Student: A tryptophan on a strand stands out in this site on the target, a zinc finger domain containing protein. The target sequence is: MSNSSQSHSEAPSPAGSERPATDARPAKPPRIRVSKDGPYLVSGSVPLSKKTIGTNAKRESVAWLEDGPIEAPATYALCRCGHSATKPFCDGSHTRLGFDGSETADRAEYITRAQLYPGSAMSLSDDETLCAFARFCDPHGQIWSQPPATDDPSRAQQFVAQANACPGGRLVAWDNRTGKPIETHHDPEISVIEDPAEGVSGPLWVQGGITVEAGDGFVYERRNRVALCRCGQSQNKPFCDGTHASIGFKDGL

The binder is a nanobody, numbered sequentially along its chain, and starts as: QVQLQESGGGLVQAGGSLRLSCAASGSDFFLHSLDWDRQAPGKQRELVATIYFNGYAKYADSVKGRFTISRDNAKNTVYLQMNSLKPEDTAVYYCNALVSFTGGRREKYWGQGTQVTVSS

The two are predicted to dock like this:
Amino acid sequence: MSNSSQSHSEAPSPAGSERPATDARPAKPPRIRVSKDGPYLVSGSVPLSKKTIGTNAKRESVAWLEDGPIEAPATYALCRCGHSATKPFCDGSHTRLGFDGSETADRAEYITRAQLYPGSAMSLSDDETLCAFARFCDPHGQIWSQPPATDDPSRAQQFVAQANACPGGRLVAWDNRTGKPIETHHDPEISVIEDPAEGVSGPLWVQGGITVEAGDGFVYERRNRVALCRCGQSQNKPFCDGTHASIGFKDGL
Amino acid sequence: QVQLQESGGGLVQAGGSLRLSCAASGSDFFLHSLDWDRQAPGKQRELVATIYFNGYAKYADSVKGRFTISRDNAKNTVYLQMNSLKPEDTAVYYCNALVSFTGGRREKYWGQGTQVTVSS
């Protein structure tokens, strides 16, 4: 399918109204711009999908369930205020409601904020301010107990998988020998999260190193996993802080 | 429980180079980050450079382009390569480290300092 799309000013674009880019032009890099008091403006033909947190009998988060693609053009606008009638896409409600989208997240590099939990072969870093309340850290006696056992290959494999399931990038596994992160590779993608165990809808899960630009032009640290607030009430905007769960956020998808 | 040992200080002429080392020793610790600070006579202590576990480094503006901080995780040692030294770089250089232990407990440790004197 050939699409044609041109750059816009910072005004938000309604979902599905952007013209697809033509197939003859180089693909634009994936990008999310946080508009002032408005939606996320997505460009670069980023796939959009729905994913559900799957739980075991103890209600621990153990899997990501794929619920399939959501149709989106090459450029689109995602609701950040939590009140769009056409979720996940922006419908302009942020203006009518006077949404305060002030970005308060710390702009320092992740590693400078994170606490480190050393282990035998691998270490865990943890920045609690990025908790998206997905609870993948709970199984197996909780992830913080796992680093000492990572000299066992099967325990190391489980630890890495568990850390990488965290959608907010709160938790990172590190190779002690190299100092390098052990990240699951992701192609660029955005997913809306559903969380039936908590009875709520969750944040936007941003995967694959997509650039996130603040409303004032600052470029946030590029990270493989990012959770963006879409309930409108995070105290760590634009990033999710789990507030969607406390307020019972639902988007009807 | 963790000790930091600076070395590599000394007297050098302006335009010269020195390499400082900070070696961390102890049991069951992990060197999360390390700062080099300096204190000139009559002046307040100032941060010179920081390096994190993953190699991410930050520098004071006064030393950018002249100083390079690096680390060898296997040796628990951090280096400060100081090039194009100027008389105003004369100071006692201190390392201090943020150390992580099993269970996530964190503590700061300080070295004793090493004198760097740059003559004109």

How do they meet?

Tutor: That tryptophan, W174, lies against the binder's F53 and N54. The binder's Y52 and Y56, also in CDR2, cover the target's helical I111 and T112, while CDR1 and CDR3 meet its stretch from Q115 to P118. All structures and effects on binding here are computed, not measured. Each mutant is compared with the baseline, the best design so far.

Student: What does N to D at position 54 do?

Tutor: The predicted effect is neutral, so the baseline stays. Asparagine rests against the target's I111 and W174, whereas aspartate only grazes P118 in a different pose. A charge may suit that nonpolar patch poorly, but the rearrangement clouds the comparison.

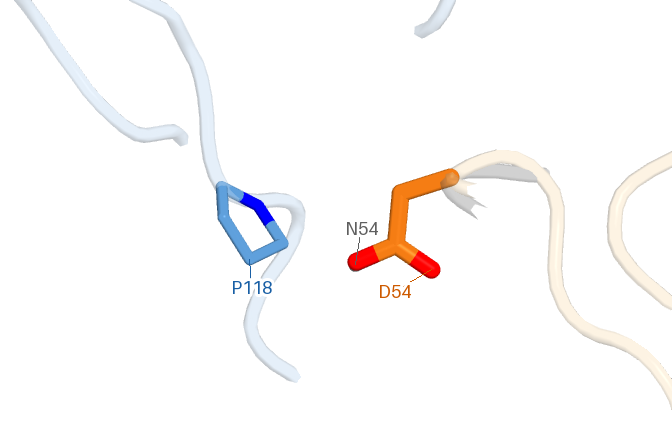
N to D at position 54 near target P118, with the old binder laid onto the new pose; old side chains are gray, new ones orange and target residues blue. The close-ups each come from a single predicted structure, whose polar contacts are dashed; the text goes by what most predictions agree on, which may be fewer bonds.

Student: And S to V at position 100 with G to M at position 104?

Tutor: Predicted binding is about level, and neither is kept. Of serine's partners on the target, L116 and P118, valine retains only P118. Methionine lies against Y117 and P118 but gives up glycine's backbone hydrogen bond to Q115. Gains and losses may cancel.

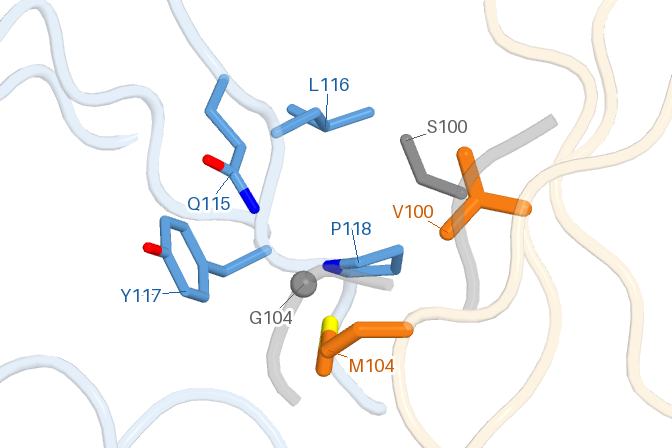
S to V at position 100 and G to M at position 104, beside target Q115 through P118.

Student: What about Y to F at positions 52 and 56, plus G to H at position 103?

Tutor: This mutant is a far poorer predicted binder and is dropped. The tyrosines cover the target's I111 and T112, with Y56 also reaching E109, and G103 skims Y117. The mutant has no reliable pose, so I cannot separate the missing hydroxyls from the added histidine.

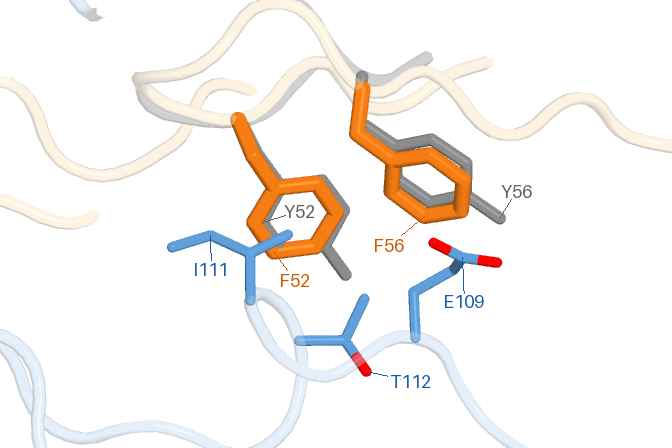
Y to F at positions 52 and 56, with target E109, I111 and T112.

Student: How does H to Q at position 32 fare?

Tutor: It is computed to be favorable and becomes the baseline. Glutamine keeps histidine's contact with the target's L116 and adds a hydrogen bond to the backbone of A114. Its flexible, amide-tipped side chain probably reaches a partner that the ring cannot.

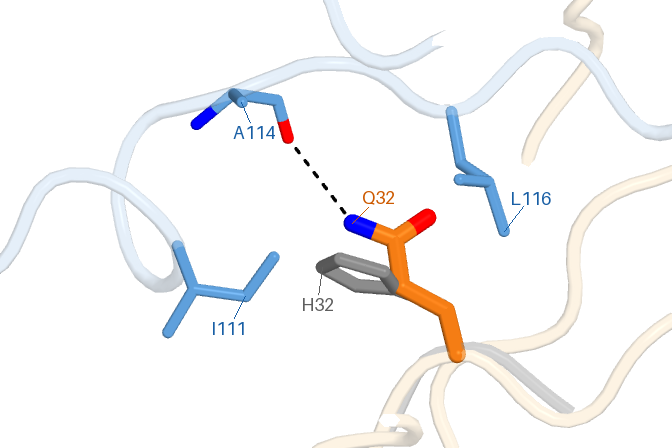
H to Q at position 32, among target I111, A114 and L116.

Student: What of G to S at position 104 with R to S at position 106?

Tutor: The pair is predicted to diminish binding sharply and is discarded. S104 loses the backbone hydrogen bond to the target's Q115 and just brushes P118. Arginine's light touch on Q115 also goes, with S106 finding no lasting partner. Losing both links plausibly loosens CDR3.

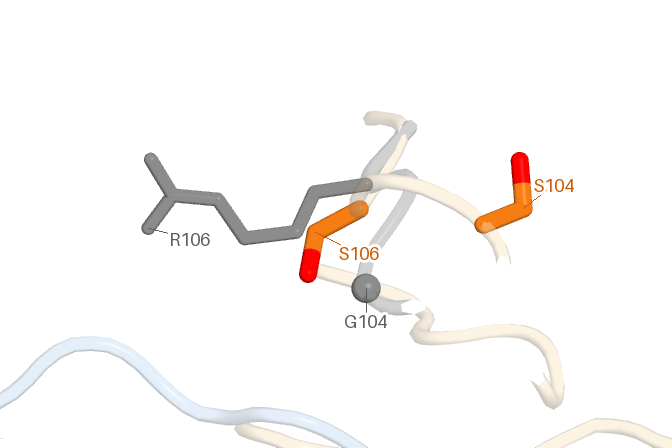
G to S at position 104 and R to S at position 106, with the old binder laid onto the new pose.

Student: And G to Y at position 104 alone?

Tutor: The calculation disfavors it, so glycine stays. Tyrosine lies against the target's Y117 and hydrogen bonds to the backbone of W144, but the Q115 bond disappears. Glycine may allow a backbone shape that is worth more than these new contacts.

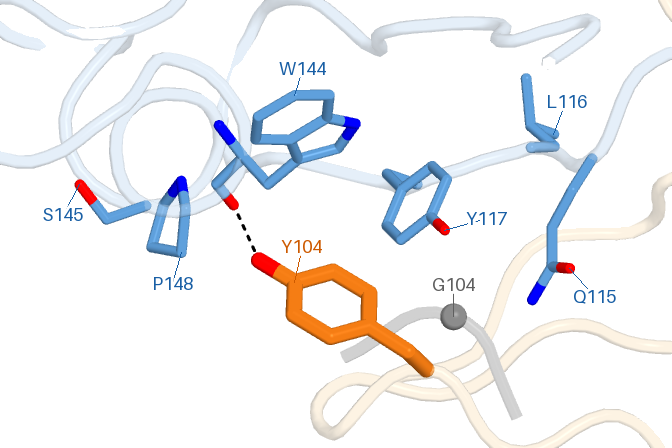
G to Y at position 104, near target Q115, Y117 and W144.

Student: Suppose we combine F to I at position 30, Y to K at position 56 and T to P at position 102?

Tutor: The predicted effect is positive, and all three enter the baseline. K56 forms a salt bridge with the target's E109 and still touches T112, though it leaves I111. I30 keeps P118 but loses phenylalanine's contacts with L116 and N176. P102 grazes P118, where threonine has no stable contact. Pairing opposite charges is an appealing explanation, but no replacement is isolated.

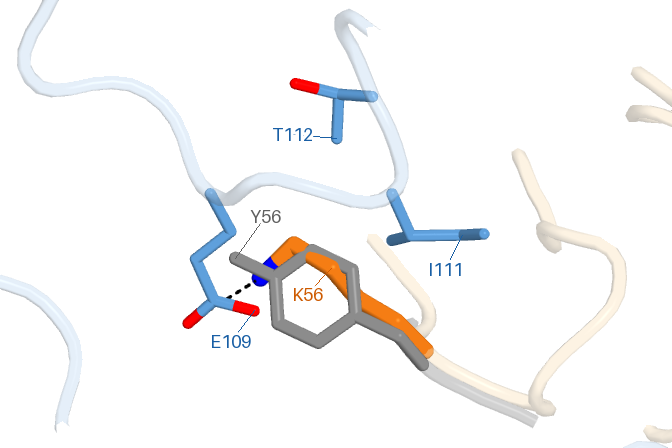
Y to K at position 56, facing target E109, I111 and T112.

Student: What happens with Q to W at position 32, Y to S at position 52 and S to I at position 100?

Tutor: They are computed to be highly unfavorable and are rejected. No trustworthy pose emerges. Tryptophan removes the amide that bonds to the target's A114, serine removes the ring over I111 and T112, and isoleucine adds bulk beside L116 and P118. Any of these could be responsible.

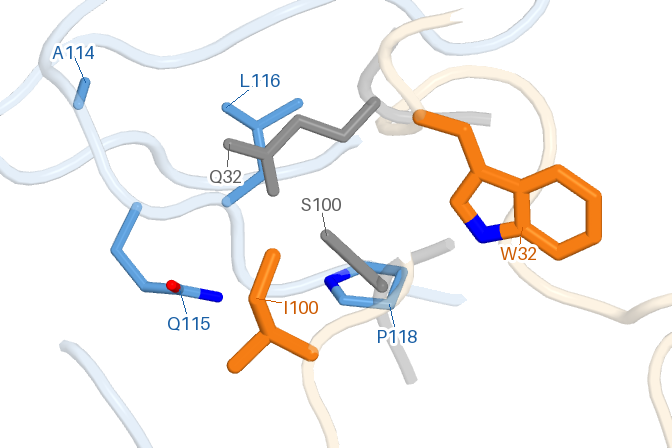
Q to W at position 32 and S to I at position 100, laid onto the earlier pose beside target A114, L116 and P118.

Student: How about L to I at position 31?

Tutor: The calculation is essentially indifferent, and leucine stays. Neither of these similar side chains makes persistent contact with the target.

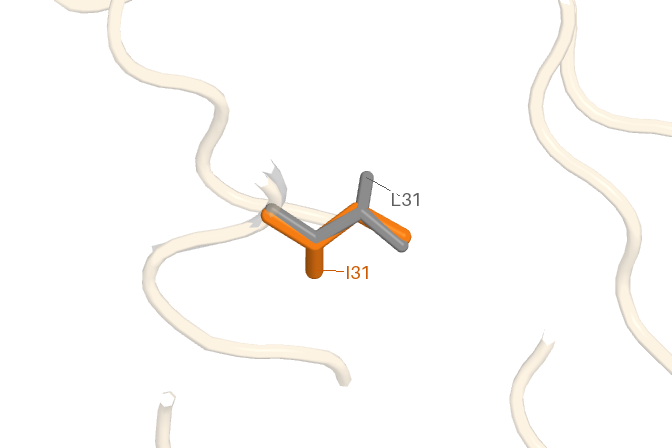
L to I at position 31, with no target residue close enough to draw.

Student: And Y to F at position 52 with P to V at position 102?

Tutor: Predicted binding hardly changes, so neither is adopted. Phenylalanine covers the target's I111 and T112 as tyrosine does, suggesting that the hydroxyl is dispensable. Valine sits more fully against P118 than proline, without a net gain for the pair.

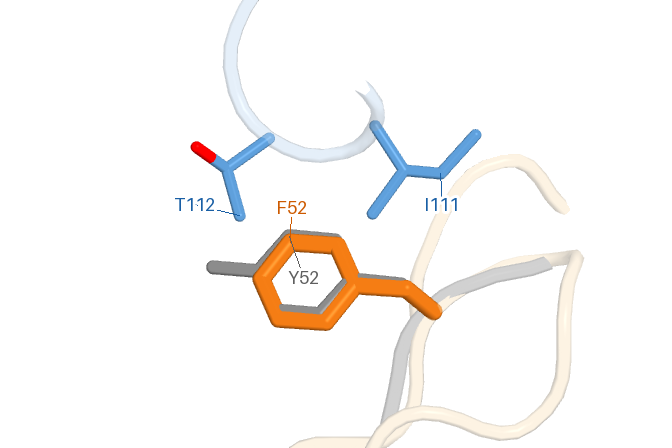
Y to F at position 52, against target I111 and T112.

Student: What about P to Y at position 102, G to E at position 103 and R to G at position 106?

Tutor: The predicted effect is negative, leaving the baseline unchanged. Like proline, Y102 only skims the target's P118, and E103 loses glycine's faint contact with Y117. In this baseline R106 lies along Q115 and hydrogen bonds to it, which G106 cannot reproduce. That loss is a plausible cause, though not an isolated one.

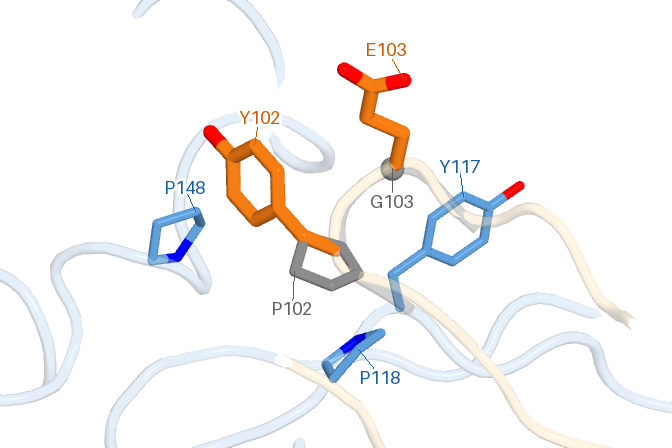
P to Y at position 102 and G to E at position 103, near target Y117, P118 and P148.

Student: What does L to I at position 31 do alongside K to D at position 58?

Tutor: Together they are predicted to boost binding, and both are carried forward. Since I31 alone is neutral, D58 probably matters, but the contacts do not explain the gain. Neither new residue holds a steady contact, and K58's slight touch on the target's T112 is gone. The binder's F53 also leaves N176, and K56 loses its salt bridge to E109.

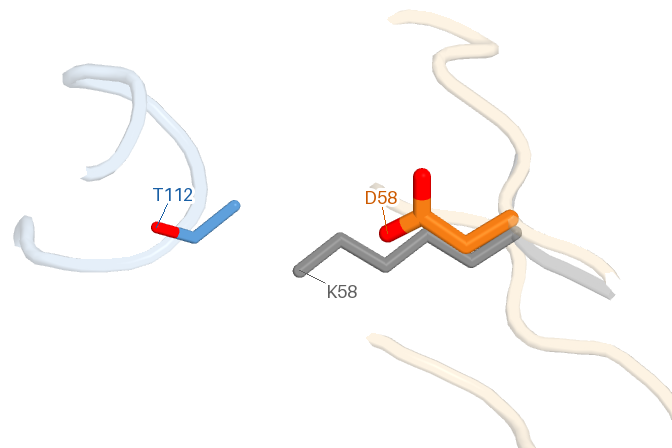
K to D at position 58, near target T112.

Student: And S to N at position 100 with G to F at position 104?

Tutor: The calculation strongly disfavors this mutant, and it is set aside. N100 keeps the target's L116 but loses P118. F104 meets Y117 and W144 at the expense of the Q115 backbone bond. That resembles the tyrosine trade, although asparagine may share the blame.

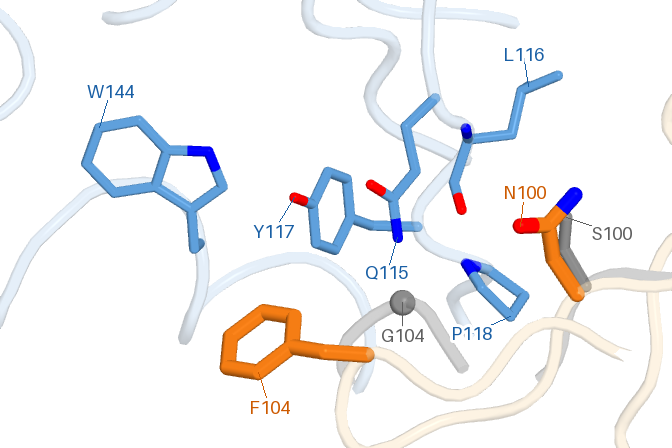
S to N at position 100 and G to F at position 104, near target Q115 through P118 and W144.

Student: How does Y to L at position 52 turn out?

Tutor: It gives a poorer predicted binder, so tyrosine remains. Leucine hardly reaches the target's I111 and T112, and the binder's K56 loses T112 too. With phenylalanine tolerated, this spot seems to need a broad aromatic ring rather than just any nonpolar group.

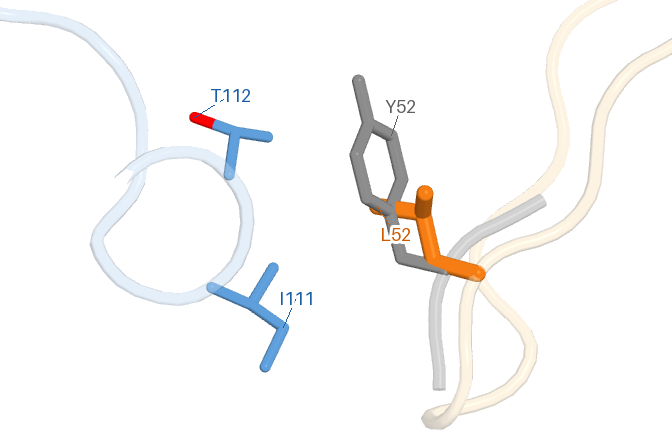
Y to L at position 52, beside target I111 and T112.

Student: What of N to S at position 54, S to Y at position 100 and R to T at position 106?

Tutor: The predicted effect is strongly negative, and none is kept. Without a dependable pose, the new contacts are unknown. The replacements shorten the side chain against the target's I111 and W174, put a large ring by L116 and P118, and remove the arginine bonded to Q115.

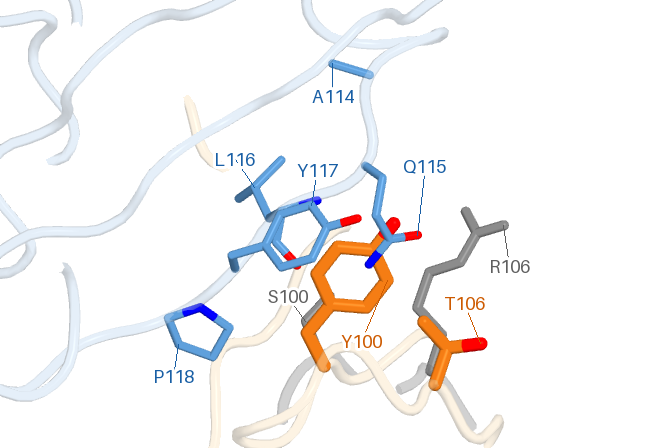
S to Y at position 100 and R to T at position 106, laid onto the earlier pose near target Q115, L116 and P118.

Student: Which design comes out best overall?

Tutor: The one carrying I30, I31, Q32, K56, D58 and P102. It is a far better predicted binder than the start, with a confidently modelled interface. Its sequence is: QVQLQESGGGLVQAGGSLRLSCAASGSDFIIQSLDWDRQAPGKQRELVATIYFNGKADYADSVKGRFTISRDNAKNTVYLQMNSLKPEDTAVYYCNALVSFPGGRREKYWGQGTQVTVSS

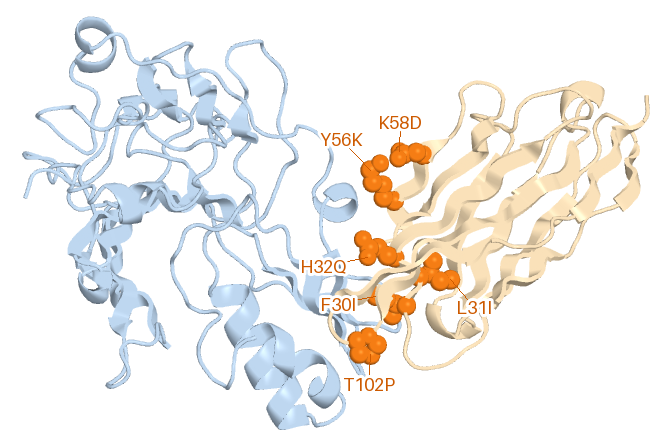
The final complex, with the target pale blue, the binder pale orange and side chains that differ from the start as orange spheres.

Student: So what does this target want from a binder?

Tutor: The predictions favor an aromatic ring at binder position 52 over the target's I111 and T112, and glutamine at 32 to bond with the A114 backbone while touching L116. They also favor keeping G104 and R106, both hydrogen bonded to Q115. Every mutant replacing R106 is predicted to bind worse, though each carries other replacements.

In the final model, the binder's I30 and small S100 cover L116 and P118, F53 and N54 flank W174, and framework N73 bonds to the backbone of N176. K56 lies against E109, I111 and T112, so its salt bridge appears optional. D58 is favored for no evident reason.

The calculations argue against leucine at 52 and aromatic rings at 104 and, less directly, against bulk at 100. Extra contacts bring no predicted gain here when they cost the backbone bond to the target's Q115.